# An antibody Fv against ribonuclease P protein component 1

The starting design is an antibody Fv that sits against a mostly β-strand surface of ribonuclease P protein component 1 from unclassified Theionarchaea.

Target sequence, possibly one domain of the protein: MIYRQLLIGKKMAVVHSTNPADLHISGRVVDETRNMVQVENGELKWLIKKNVIVLLDGQKIDGKELVGRPEDRIKR

Starting design: VH: EVQLVQSGAEVKKPGASVKVSCKASGYTFTDQEIHWVRQAPGQGLEWIGGIEPLRGTPKYRQKFQGRVTMTADTSTSTVYMELSSLRSEDTAVYYCARLYYGMRGDNAVFAIDVWGQGTLVTVSS VL: DVQVTQSPSSLSASVGDRVTITCRSSQSITNSNGVAYLSWYLHKPGKAPQLLIYEVSNRASGVPDRFSGSGSGTDFTLTISSLQPEDFATYYCMQTYGGIPTFGQGTKVEIK

Numbering is sequential along each chain. Binder residues are marked VH or VL, and unmarked residues belong to the target.

In CDR-H2, VH Glu52 and VH Arg55 form salt bridges with Lys60 and Asp62, respectively. CDR-H3 covers Val15 and Leu55 and reaches Lys11 and Ser26. VH Phe110, VL Tyr37 and VL Tyr97 gather around His24. Every structure and binding effect here comes from a computational model's assessment of the interface, not from measurement.

## The loops around Lys60 and His24

Trial 1 swaps VH arginine 55 to tyrosine, VH tyrosine 101 to phenylalanine and VH asparagine 107 to serine. Predicted binding is greatly reduced. The old side chains make polar contacts with Asp62, Lys60 and Ser26, respectively. Disturbing them together may cost too much, but the variant cannot be placed reliably, so its contacts are unknown.

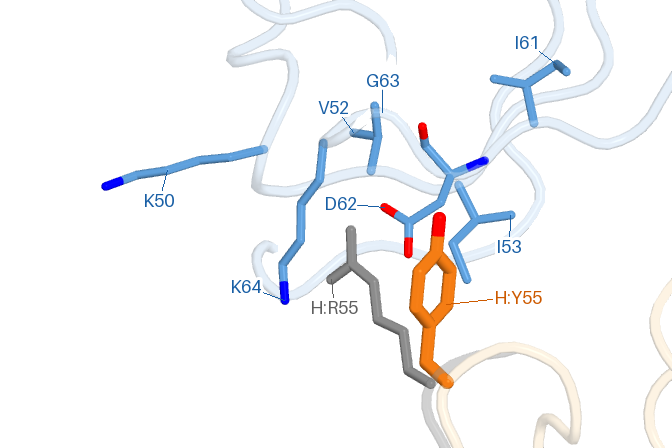
VH arginine 55 (gray) to tyrosine (orange), overlaid on the earlier pose, with target residues including Ile53 and Asp62 in blue. In every panel, a dashed line is a polar contact in that particular model; the description keeps to bonds found in a majority of the models.

Trial 2 changes VH aspartate 31 to glutamate, VH threonine 57 to glutamine and VL asparagine 31 to tyrosine. Predicted binding is essentially unchanged. The new ring rests against His24, while VL Asn33 loses its hydrogen bonds to Ser26 and Asn41, so gains and losses may cancel. Both swapped VH residues remain peripheral.

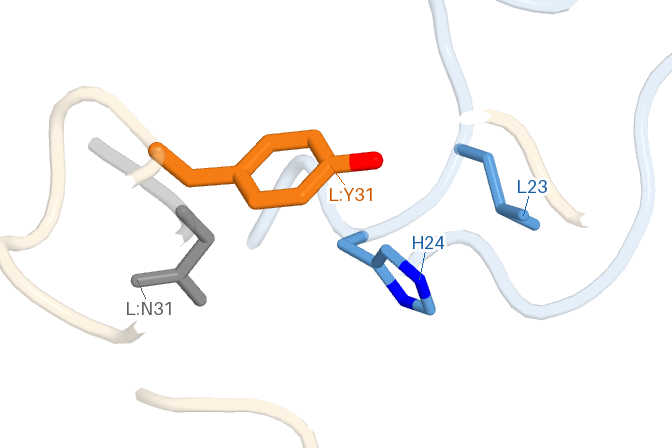
VL asparagine 31 to tyrosine, beside target Leu23 and His24.

Trial 3 combines VH glutamate 33 to serine, VH arginine 55 to tyrosine and VH tyrosine 101 to phenylalanine. Expected affinity stays about level. The pose shifts, and the Asp62 salt bridge disappears, but VH Phe101 settles against Ala13, Val14, Val15, His24 and Leu55. This largely nonpolar patch suits a phenyl ring and may offset the loss.

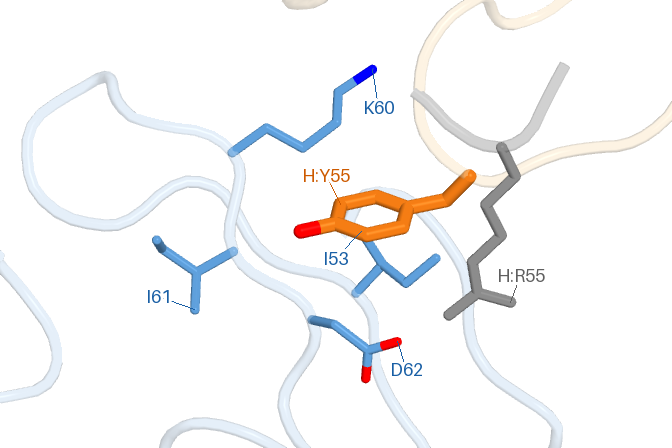
VH arginine 55 to tyrosine near target Ile53, Lys60 and Asp62, with the old binder overlaid on the new pose.

Trial 4 swaps VH glycine 105 to glutamine, VH phenylalanine 110 to asparagine and VL asparagine 31 to histidine. The set is expected to reduce affinity sharply, and no dependable binding arrangement emerges. Removing the VH Phe110 ring from Val15 and His24 is a plausible cause, although that swap is not isolated.

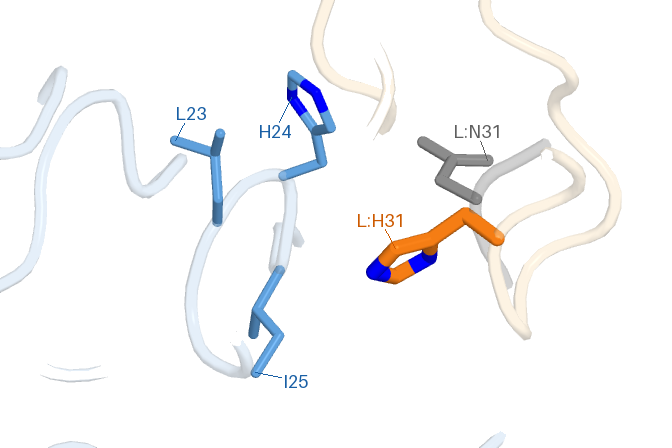
VL asparagine 31 to histidine, with target Leu23, His24 and Ile25.

Trial 5 takes VH tyrosine 101 to methionine, VL threonine 96 to alanine and VL glycine 98 to threonine. Predicted binding hardly moves. Methionine keeps the Val15 contact but gives up those with Lys60. The backbone hydrogen bond to His24 passes from VL position 98 to VL Tyr97, which may cushion the change.

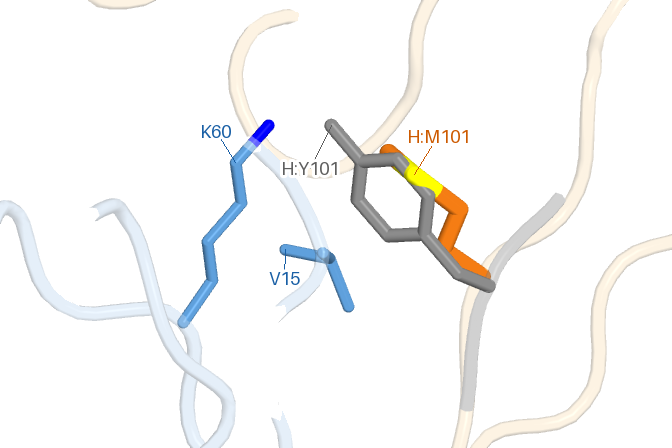
VH tyrosine 101 to methionine, with target Val15 and Lys60.

Trial 6 makes one swap, VH arginine 55 to tyrosine, and predicted binding is reduced. Arginine pairs with Asp62, lies against Ile53 and hydrogen-bonds to the backbone of Lys50 and Val52. The uncharged tyrosine only grazes Asp62, and in the shifted pose VH Glu52 and VH Leu54 also leave Ile53. In this background, arginine appears to hold CDR-H2 in place.

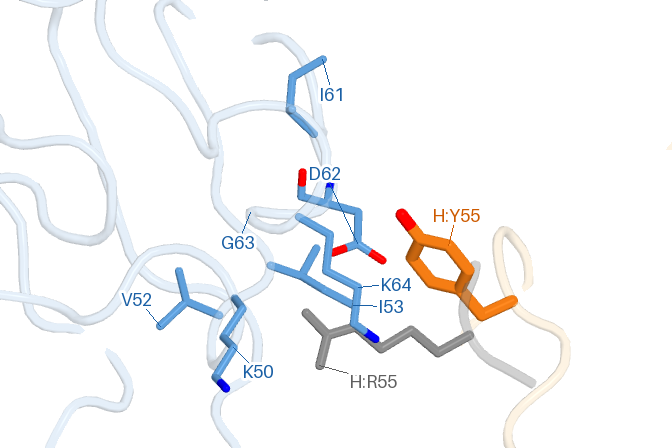
VH arginine 55 to tyrosine, among target Lys50, Val52, Ile53 and Asp62.

Trial 7 changes VL valine 35 to lysine, VL threonine 96 to aspartate and VL tyrosine 97 to leucine. Little change in affinity is expected. Leucine loses the tyrosine's packing against His24, aspartate only brushes that residue, and lysine finds no lasting partner. The VL Tyr97 ring thus seems dispensable here. The starting design is still the running best.

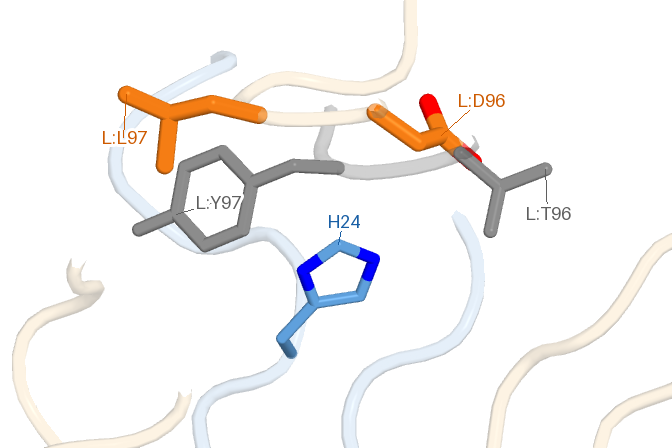
VL tyrosine 97 to leucine and VL threonine 96 to aspartate, beside target His24.

## CDR-H3 beside Lys11

Trial 8 swaps VH aspartate 106 to tyrosine, which is expected to enhance affinity. The Lys11 salt bridge gives way to packing against Lys11, Gly27 and Arg28, while the backbone hydrogen bond to Ser26 survives. Lysine and arginine have long hydrocarbon stems that can support a ring, which may explain the gain. This variant becomes the running best.

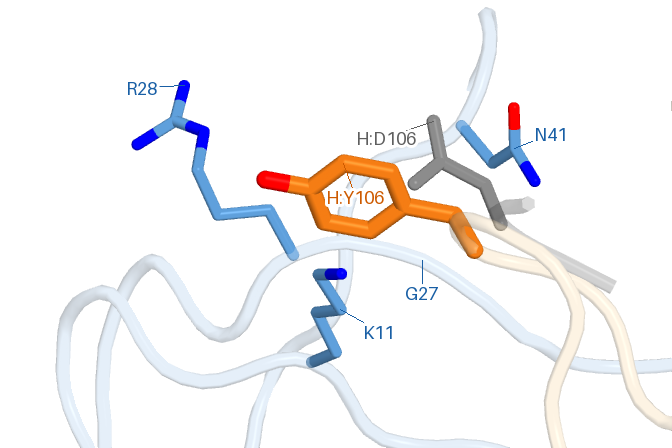
VH aspartate 106 to tyrosine, with target Lys11, Gly27, Arg28 and Asn41.

Trial 9 shortens VH methionine 103 to alanine. Predicted binding is about the same. Methionine lies across Lys11, Leu55, Asp57 and Gly58, whereas alanine scarcely reaches Leu55 and Gly58. The contacts do not explain why so much packing can be spared. The running best keeps methionine.

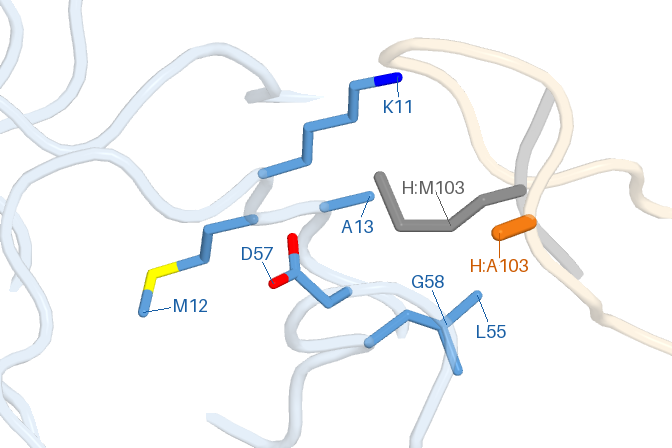
VH methionine 103 to alanine, near target Lys11, Leu55, Asp57 and Gly58.

## The Asp62 strand and His24

Trial 10 joins VH arginine 55 to tyrosine with VH glycine 102 to glutamate and VL threonine 96 to aspartate. Predicted binding is improved, and all three swaps enter the running best. VH Tyr55 now lies along Ile53, Ile61 and Asp62, with a hydrogen bond to the Asp62 backbone in place of the salt bridge. The two new carboxylates make only glancing contacts. Since the same tyrosine swap alone is unfavorable in trial 6, its fit probably depends on the surrounding sequence, and no single swap can take the credit.

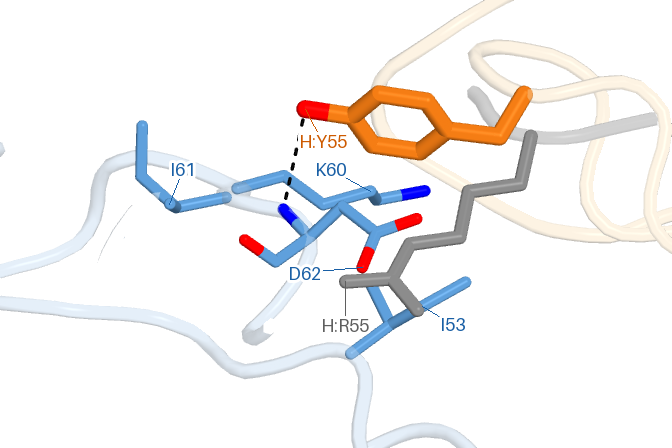
VH arginine 55 to tyrosine beside target Ile53, Ile61 and Asp62, with the old binder superposed on the new pose.

Trial 11 swaps VL tyrosine 37 to asparagine. Expected affinity falls steeply. The tyrosine rests against His24, and without it the model finds no convincing placement for the Fv. A small polar amide probably cannot replace the broad surface that a ring offers histidine.

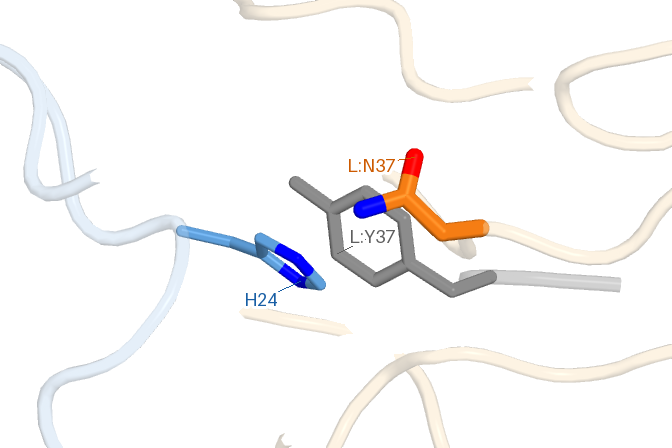
VL tyrosine 37 to asparagine beside target His24, overlaid on the earlier pose.

## The Arg28 region and CDR-L3

Trial 12 changes VH glutamate 52 to aspartate, VH tyrosine 106 to aspartate and VL tyrosine 97 to leucine. Predicted binding is effectively unchanged, so the running best stands. VH Asp52 keeps the Lys60 salt bridge despite its shorter reach. VH Asp106 trades ring packing for a salt bridge with Arg28, perhaps an even exchange. VL Tyr97 has only a faint contact with Ala21 to lose.

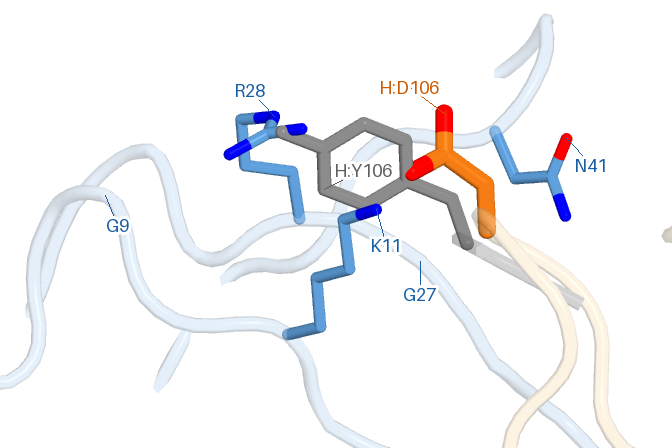
VH tyrosine 106 to aspartate, with target Lys11, Gly27, Arg28 and Asn41.

Trial 13 again takes VH glutamate 52 to aspartate and VH tyrosine 106 to aspartate, now with VL proline 101 to asparagine. This combination is expected to enhance affinity and becomes the running best. Both VH aspartates behave as in trial 12, but VL Asp96 now packs against and hydrogen-bonds to His24, and VH Tyr55 adds contact with Lys60. VL position 101 has no stable target contact before or after. Removing proline may let CDR-L3 settle differently, although this variant also differs from trial 12 in keeping VL Tyr97.

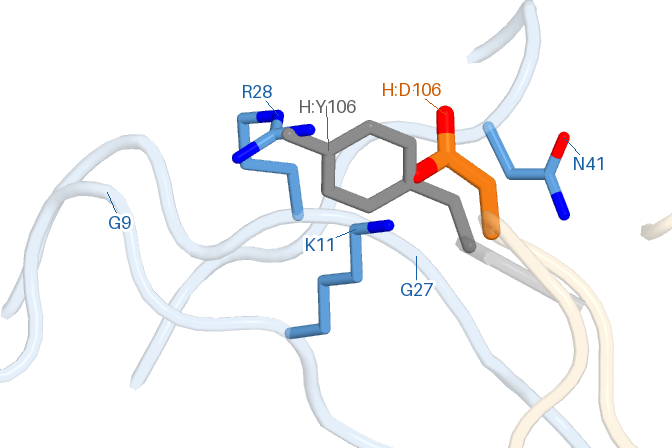
VH tyrosine 106 to aspartate, among target Gly9, Lys11, Gly27, Arg28 and Asn41.

## The margins of CDR-H3

Trial 14 enlarges VH alanine 111 to leucine, with no appreciable effect on predicted binding. Neither side chain engages the target consistently, which probably explains the tolerance, although VL Asn31 loses its packing against Ile25. The swap is not kept.

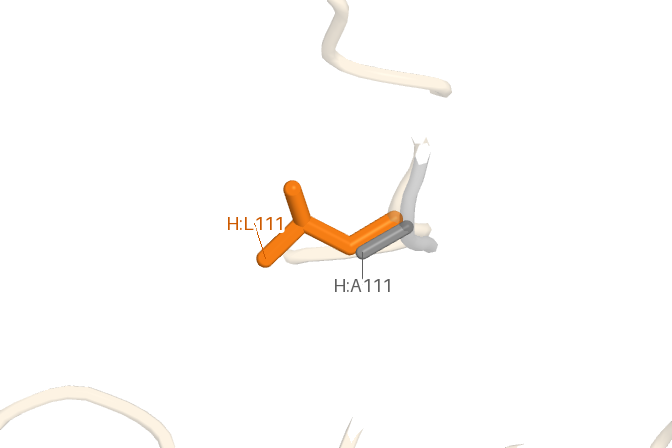
VH alanine 111 to leucine, with no target residue near enough to draw.

Trial 15 swaps VH glycine 105 to aspartate. Expected affinity is much as before, and glycine stays. A passing contact with Lys11 becomes a salt bridge, but VH Asp106 loses its backbone hydrogen bond to Ser26. That loss, or the cost of stripping water from the charges, may cancel the benefit.

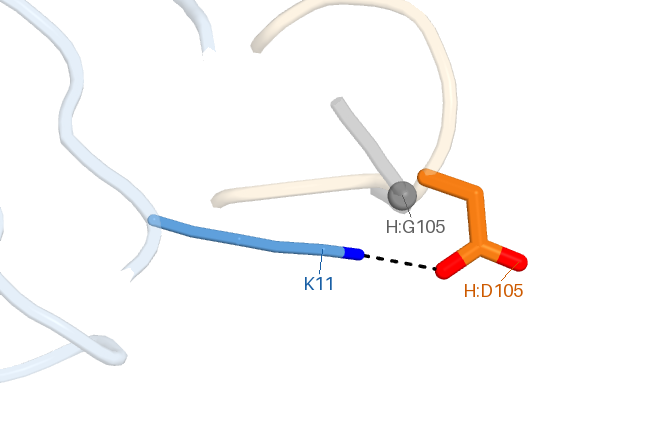
VH glycine 105 to aspartate, beside target Lys11.

## The whole interface

The best design overall comes from trial 13, with predicted binding greatly improved over the start. It carries VH Asp52, VH Tyr55, VH Glu102, VL Asp96 and VL Asn101, while VH position 106 is back to its original aspartate.

Final design: VH: EVQLVQSGAEVKKPGASVKVSCKASGYTFTDQEIHWVRQAPGQGLEWIGGIDPLYGTPKYRQKFQGRVTMTADTSTSTVYMELSSLRSEDTAVYYCARLYYEMRGDNAVFAIDVWGQGTLVTVSS VL: DVQVTQSPSSLSASVGDRVTITCRSSQSITNSNGVAYLSWYLHKPGKAPQLLIYEVSNRASGVPDRFSGSGSGTDFTLTISSLQPEDFATYYCMQDYGGINTFGQGTKVEIK

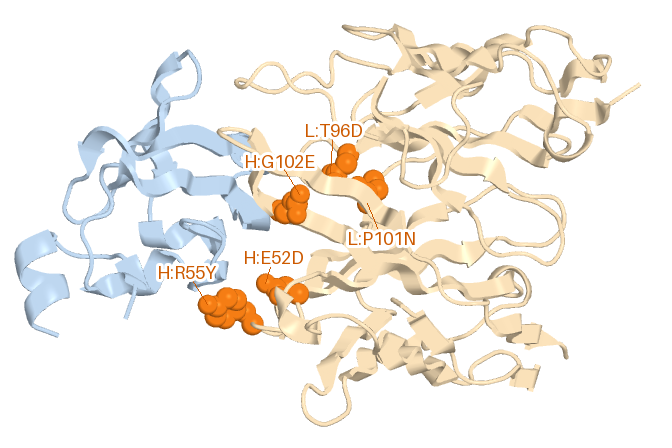
The final complex, with the target pale blue, the binder pale orange and side chains that differ from the start as orange spheres.

The predictions favor aromatic rings around His24. The evidence is clearest for VL Tyr37 and suggestive for VH Phe110, with VL Asp96 adding a hydrogen bond in the design that carries VL Asn101. Near Lys60, they favor an acid at VH position 52 and a large, mostly nonpolar side chain at VH position 101 that covers Val15. VH position 106 can offer either a ring or a carboxylate toward Lys11 and Arg28, while its backbone bonds to Ser26, Gly27 and Asn41.

Along the Asp62 strand, VH position 55 is well served by arginine in the starting background and by tyrosine alongside the other retained swaps. The predictions argue against introducing that tyrosine alone into the starting design, or replacing the rings of VL Tyr37 and probably VH Phe110 with small polar groups. Extra bulk at VH position 111 or an added negative charge at VH position 105 brings no expected gain.